The target was an archaeal DNA-binding transcriptional regulator of the PadR family.

Target sequence: MYDLTKFQRDILYVIAGQDEPHGLAIKDELEEYYENEIHHGRLYPNLDEVVDKGLVEKGKVDRRTNYYTITARGQRELEARREWEDQYVGELLSSTE

Starting binder sequence: SEEEEDLYDLLLLAEELAYMEEYLAEYGEEEDDEDYYIIKRKYRKRRREYRRLKKKFDKLIAQ

A model of the two together, with the target as the first chain:
């Protein structure tokens, strides 16, 4: 997780939260979160990077369109990140009831 | 055919390269842009793949 950019981490969360998204679905979700456009030439190379790192698996819908799924390794990285986050904010966030 | 499939793959790869070139031209002049260097590395890799595939395709057409 520490060797990922902020953008790549956000990509992992979106893929994990969606059901085998295509690149366009990932793009749309991130644009909504950022409230800004995401360039095609930024998104897809970063998608390939997280695939190359073994955190995401890429499959084919057709020659132009791929779908993405979180790998077992990617899931473990997200779990470790959540545990690290809870170390600092877990008490604060649980007391806001 | 295989030739038609290879041409389609070349066109898709050329499109991908064009998008990366557009990004690198517009956003990559800042020294500390992490995305710039990631995309530049991926661009160089994709460019080599394009050259290899194009060389193969040109041979098939030339017979």
């Amino acid at each position: 997780m520490y060797d990922l950019t902020k953008f790549q981490r956000d990509i992992l969360y979106v893929i994990a939260g969606q059901d085998e998204p295509h690149g366009l679905a990932i793009k749309d979700e991130l644009e909504e979160y950022y409230e800004n456009e995401i360039h095609h030439g930024r998104l897809y190379p970063n998608l390939d990077e997280v695939v190359d790192k073994g955190l995401v698996e890429k499959g084919k819908v057709d020659r132009r369109t791929n779908y993405y799924t979180i790998t077992a390794r990617g899931q473990r990285e997200l779990e470790a990140r959540r545990e690290w986050e809870d170390q600092y904010v877990g008490e604060l966030l649980s007391s806001t009831e | 055919s295989e030739e038609e499939e290879d041409l389609y793959d070349l066109l898709l790869l050329a499109e991908e390269l064009a998008y990366m070139e557009e990004y690198l031209a517009e956003y990559g002049e800042e020294e500390d842009d992490e995305d710039y260097y990631i995309i530049k590395r991926k661009y160089r890799k994709r460019r080599r793949e394009y050259r290899r595939l194009k060389k193969k395709f040109d041979k098939l057409i030339a017979q």

All complexes were computed models, so every binding outcome was predicted rather than measured.

The first mutant, Glu16Arg with Ile38Glu, was predicted to impair binding severely. Binder Glu16, in helix 1, had made no stable contact, while Ile38, in helix 2, had grazed target Glu49 and its neighbors. A glutamate there may have been repelled, but the mutant could not be placed reliably, leaving the cause uncertain.

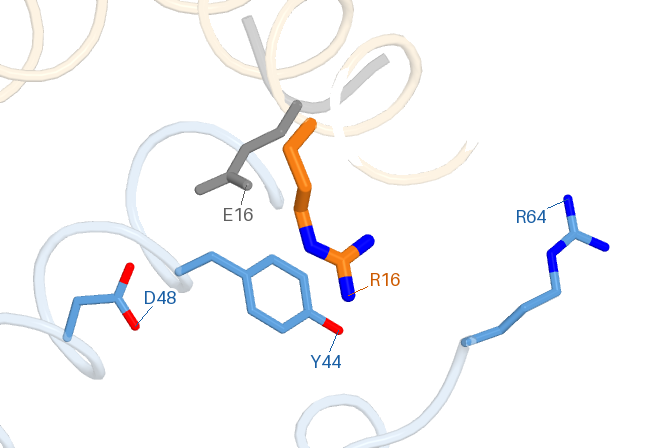
Binder Glu16Arg is shown with the old side chain gray, the new one orange, and target Tyr44, Asp48 and Arg64 blue. Only one of the repeated predictions is pictured each time, with dashes for its possible hydrogen bonds; the text goes by what most predictions agree on, which may be fewer bonds.

Tyr8Ile with Arg46Lys was predicted to improve binding. Binder Ile8 only brushed target Arg63, against which the tyrosine had rested. Binder Lys46 kept the salt bridge to target Asp48 without the arginine's close approach to target Lys58, possibly easing repulsion between positive charges. This mutant became the template, the design on which subsequent substitutions were made.

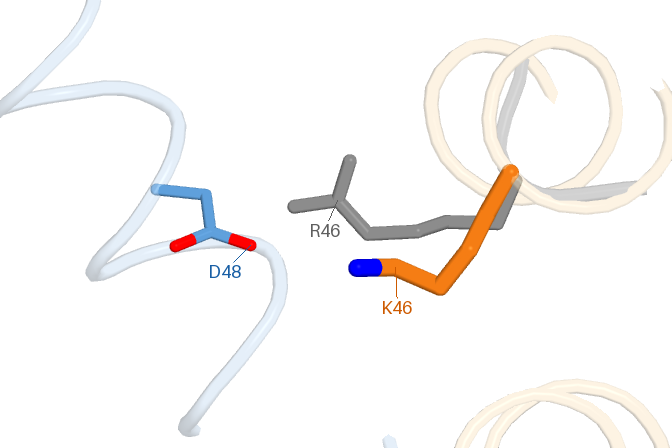
Binder Arg46Lys is shown with target Asp48.

Glu5Ala with Leu11Glu was predicted to be neutral. Shortening binder residue 5 reduced its contact with target Arg63, apparently at little cost, and neither side chain at binder position 11 engaged the target consistently. The template was retained.

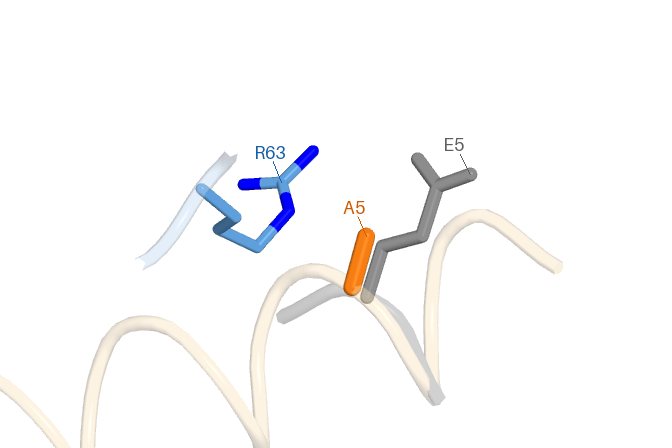
Binder Glu5Ala is shown with target Arg63.

For Met20Asp, Ile39Val and Lys42Ser together, the predicted effect was negative. Binder Ser42 lost the salt bridges to target Glu49 and Asp52, Val39 no longer reached target Arg42, and Asp20 scarcely met target Pro45. New contacts from binder Ile38 to target Pro45 and Asn46 evidently did not compensate for the shorter side chains.

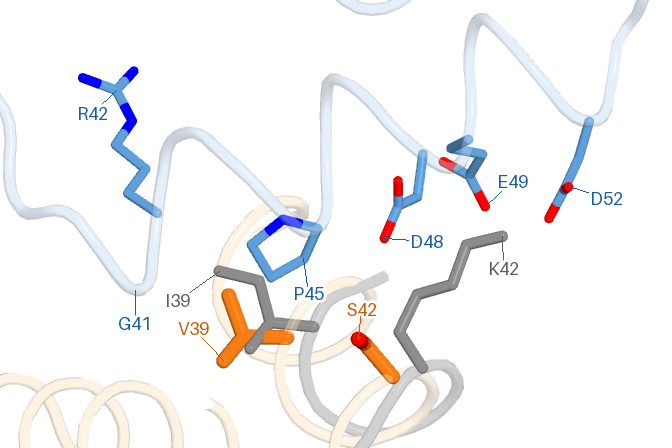
Binder Lys42Ser and Ile39Val appear with target Arg42, Pro45, Glu49 and Asp52.

Tyr19Gln with Tyr23Leu was predicted to be strongly deleterious. Binder Tyr19 had lain against target His40, and binder Tyr23 across target His39, Gly41 and Arg42. No dependable bound arrangement emerged for the mutant, suggesting that this patch needed the broad, flat face of at least one ring.

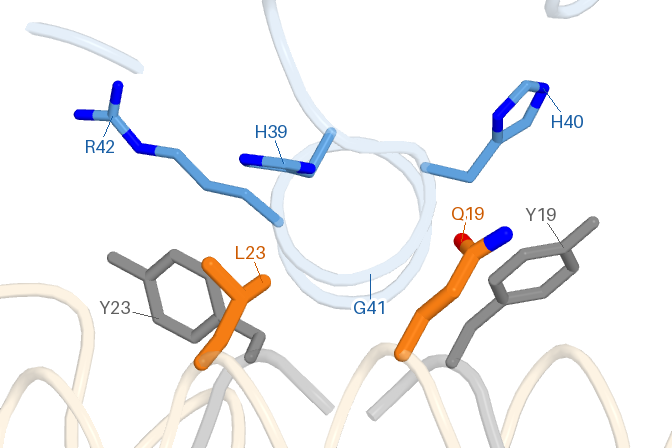
Binder Tyr23Leu and Tyr19Gln appear with target His39, His40, Gly41 and Arg42.

Met20Ile, Glu21Lys and Asp32Glu were together predicted to leave binding essentially unchanged. Isoleucine preserved the methionine's nonpolar contact with target Pro45, while binder position 21 and loop position 32 had no lasting target partner before or after. None was carried forward.

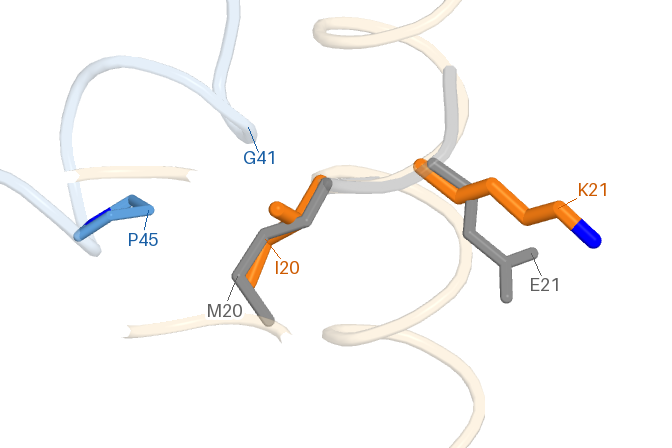
Binder Met20Ile and Glu21Lys are drawn with target Gly41 and Pro45.

The combination of Glu16Arg, Lys42Tyr and Lys46Phe was predicted to be beneficial. Binder residue 16 exchanged the hydrogen bond it made to target His40 in this template for a salt bridge to target Asp48, perhaps replacing the bridge lost with binder Lys46. Binder Tyr42 gave up the lysine's salt bridges but still covered target Pro45, Asp48 and Glu49, and hydrogen-bonded to Asp52. This became the template. Its tolerance of Arg16 cast suspicion on Ile38Glu in the first mutant.

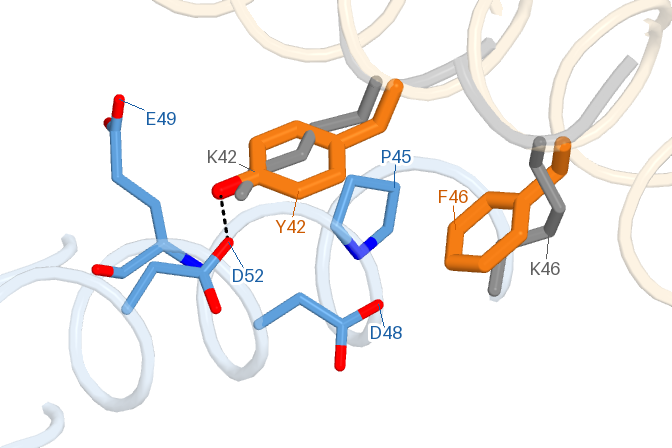
Binder Lys42Tyr and Lys46Phe are drawn with target Pro45, Asp48, Glu49 and Asp52.

The predicted effect of Glu5Ala with Glu34Asp was strongly negative. Binder Glu5 now formed a salt bridge with target Arg63, which alanine could not supply, whereas binder Asp34 still touched target Thr5. Helix 1 rearranged its contacts around target Arg63 and Arg64, and binder Arg16 lost its bridge to target Asp48. The cost of Glu5Ala may therefore have depended on the template, although Glu34Asp could also have contributed.

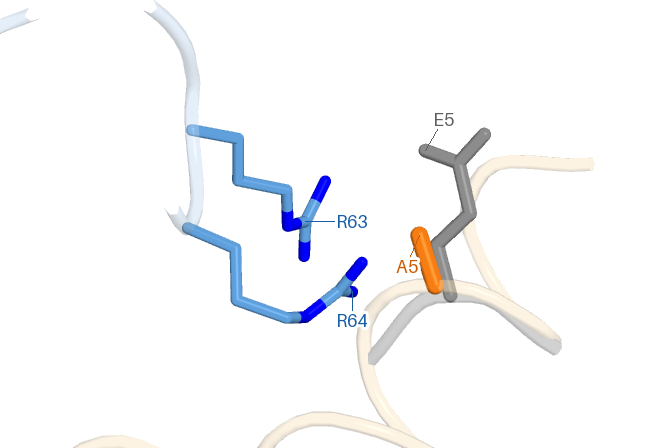
Binder Glu5Ala appears with target Arg63 and Arg64, the old binder overlaid on the new pose.

A mutant carrying Leu12Val, Tyr19Trp and Lys45Arg was predicted to impair binding greatly. The binder shifted: Trp19 lay on target His39, Gly41 and Arg42 instead of His40, and binder residue 12 left target Arg63 and Arg64. Binder Arg45 preserved a salt bridge to target Asp52, but that between binder Arg16 and target Asp48 disappeared. The bulkier indole may have displaced helix 1.

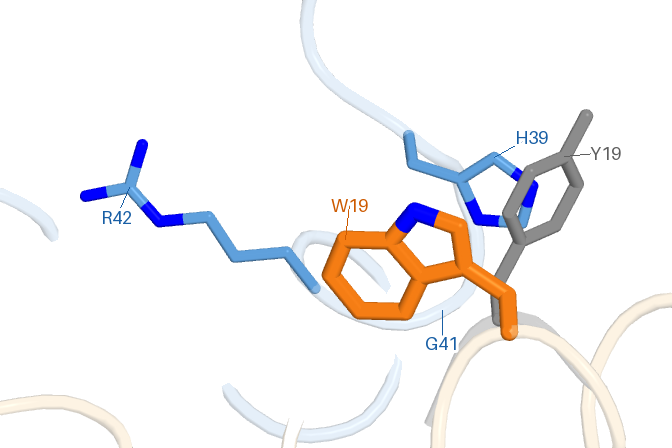
Binder Tyr19Trp appears with target His39, Gly41 and Arg42, the old binder overlaid on the new pose.

Lys45Arg with Lys55Ala was predicted to be neutral, and the template stood. Either positive side chain at binder position 45 paired with target Asp52, and binder position 55 made no persistent contact. This pointed to the helix 1 substitutions as the source of the preceding loss.

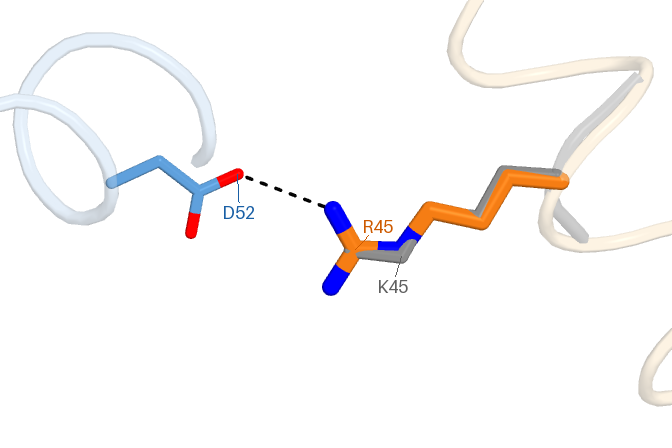
Binder Lys45Arg is shown with target Asp52.

Combining Tyr19Trp, Met20Ile and Glu22Asp was predicted to be deleterious. Binder Trp19 kept target His40 and added Tyr44, and binder Ile20 still met target Pro45. However, the shorter Asp22 lost the hydrogen bond to target His39, and binder Asp35 fitted less closely against target Arg42. These losses may have outweighed the added aromatic contact.

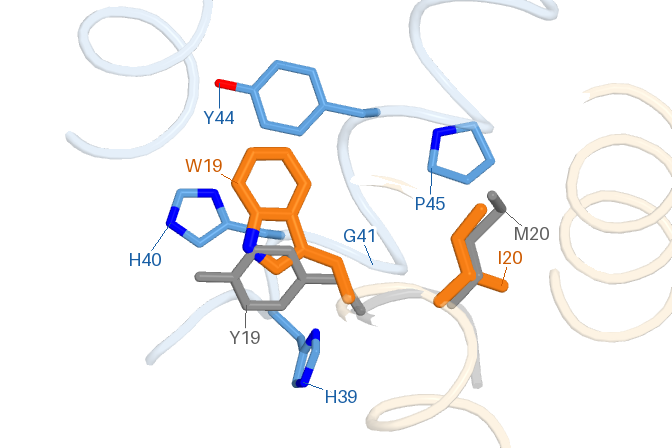
Binder Tyr19Trp and Met20Ile are drawn with target His39, His40, Tyr44 and Pro45.

For Leu11Glu with Leu12Val, the predicted effect was positive. Binder Glu11 formed a salt bridge to target Arg64, which it had not done in the earlier template, and the smaller Val12 kept contact with that arginine while releasing target Arg63. Binder Ile8, Arg16 and Tyr19 gained contacts with target Arg64, Tyr44 and His39, respectively, suggesting that helix 1 sat more snugly. Both substitutions entered the template.

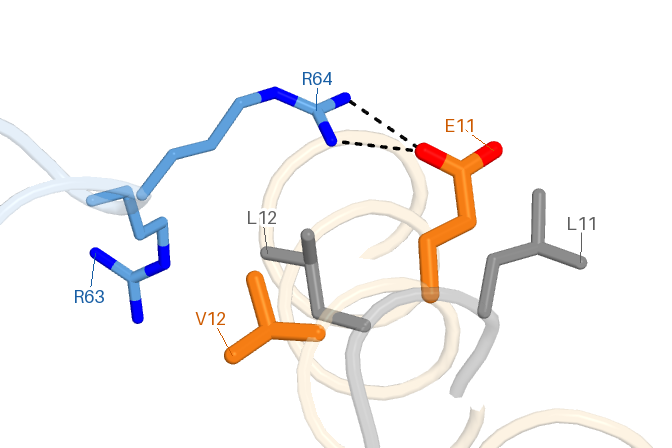
Binder Leu12Val and Leu11Glu are drawn with target Arg63 and Arg64.

Tyr19Trp with Arg52Ala was predicted to impair binding severely. Binder position 52 had no regular target partner in either form, making tryptophan the likelier cause. It left target His40 for Gly41 and Arg42 while retaining His39. Farther along the helix, binder Glu11 lost its bridge to target Arg64, and new bridges from binder Glu5 and Asp6 apparently could not make up the difference.

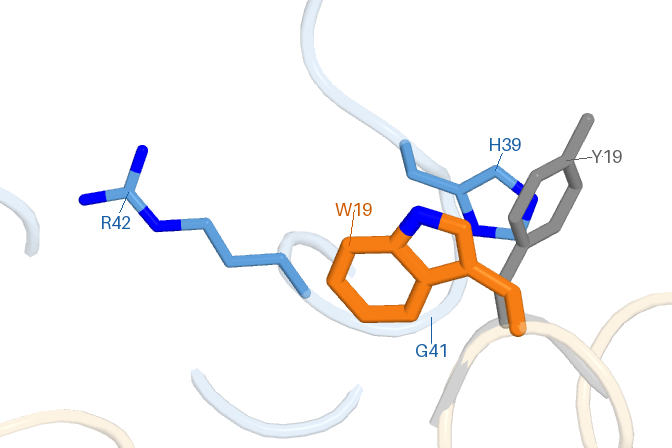
Binder Tyr19Trp is shown with target His39, Gly41 and Arg42, the old binder superimposed on the new pose.

Together, Tyr19Trp, Met20Ile and Phe46Lys were predicted to be highly deleterious. In the template, Tyr19 had contacted target His39 and His40, Met20 had met target Pro45, and Phe46 had only skimmed target Asp48. The mutant's placement was too uncertain for its contacts to explain the loss.

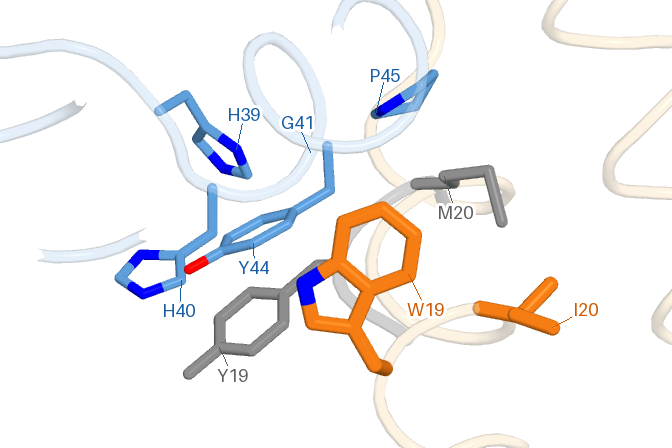
Binder Tyr19Trp and Met20Ile appear with target His39, His40, Tyr44 and Pro45, the mutant overlaid on the template's pose.

Glu5Ala with Met20Ile was predicted to impair binding. Binder Ala5 still touched target Arg63, and binder Ile20 still touched target Pro45, so the contacts offered no clear explanation. Each substitution had appeared in a neutral mutant of an earlier template, a reminder that tolerance need not transfer between backgrounds.

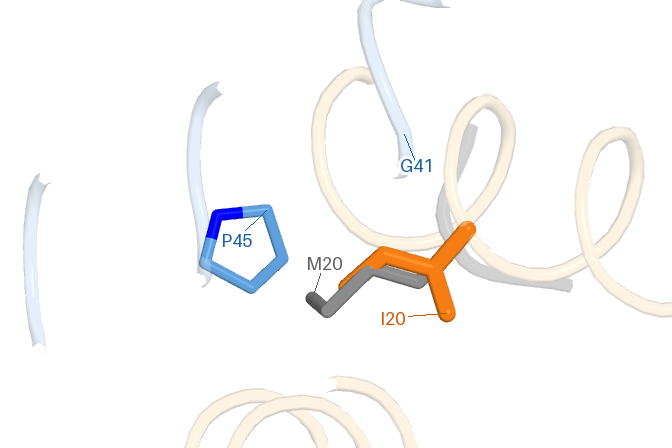
Binder Met20Ile is shown with target Gly41 and Pro45.

Arg16Leu with Tyr19Trp had a strongly negative predicted effect. Uncharged leucine surrendered both the salt bridge to target Asp48 and the contact with target Tyr44. Tryptophan again moved off target His40, and binder Glu11 lost its bridge to target Arg64 as neighboring acidic residues formed new ones. Either substitution could have unsettled the helix.

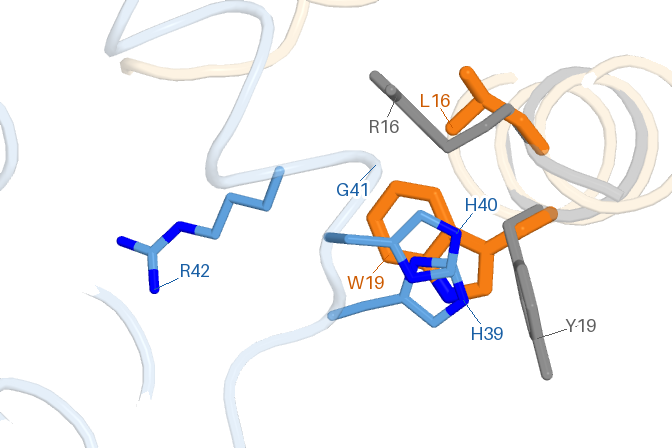
Binder Tyr19Trp and Arg16Leu appear with target His39, His40, Gly41 and Arg42, the old binder overlaid on the new pose.

The best design thus carried Tyr8Ile, Leu11Glu, Leu12Val, Glu16Arg, Lys42Tyr and Arg46Phe, the last by way of lysine. Its interface was modeled with confidence, and it was predicted to bind far better than the starting binder.

Final binder sequence: SEEEEDLIDLEVLAERLAYMEEYLAEYGEEEDDEDYYIIKRYYRKFRREYRRLKKKFDKLIAQ

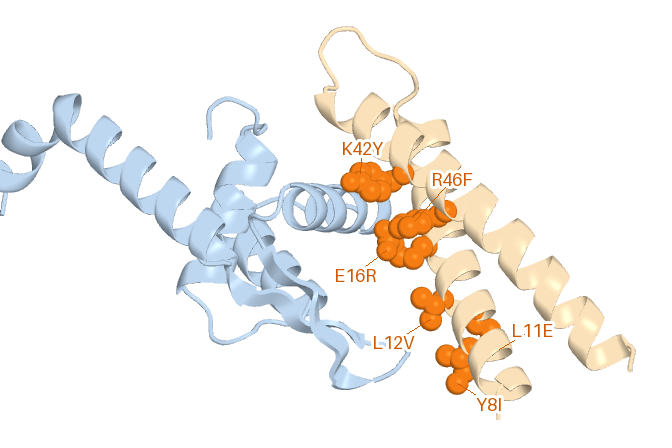
The final complex is shown with the target pale blue, the binder pale orange, and side chains that differ from the start as orange spheres.

Overall, the predictions favored a binder that matched the target's charged patches and covered the surface between them. Target Arg63 and Arg64 were best met by acidic binder Asp9 and Glu11, supported by Glu5 and the aliphatic Ile8 and Val12. Target Asp48, Glu49 and Asp52 paired with basic binder Arg16, Arg41 and Lys45, with binder Tyr42 adding a ring and hydrogen bonds. Target residues His39 to Arg42 suited binder tyrosines at 19 and 23, a hydrogen-bonding Glu22 and an acidic Asp35, while target Pro45 took nonpolar binder Met20 and Ile39. Binder Asp9, Asp35 and Arg41 were never varied and no substitution was tested alone, so individual roles remained inferences.

The clearest thing to avoid was tryptophan at binder position 19, since every mutant containing it was predicted to bind worse. The predictions also disfavored combinations that removed both tyrosines at binder positions 19 and 23, placed an acid at 20 or 38, or replaced Glu5 with alanine once Arg16, Tyr42 and Phe46 were present.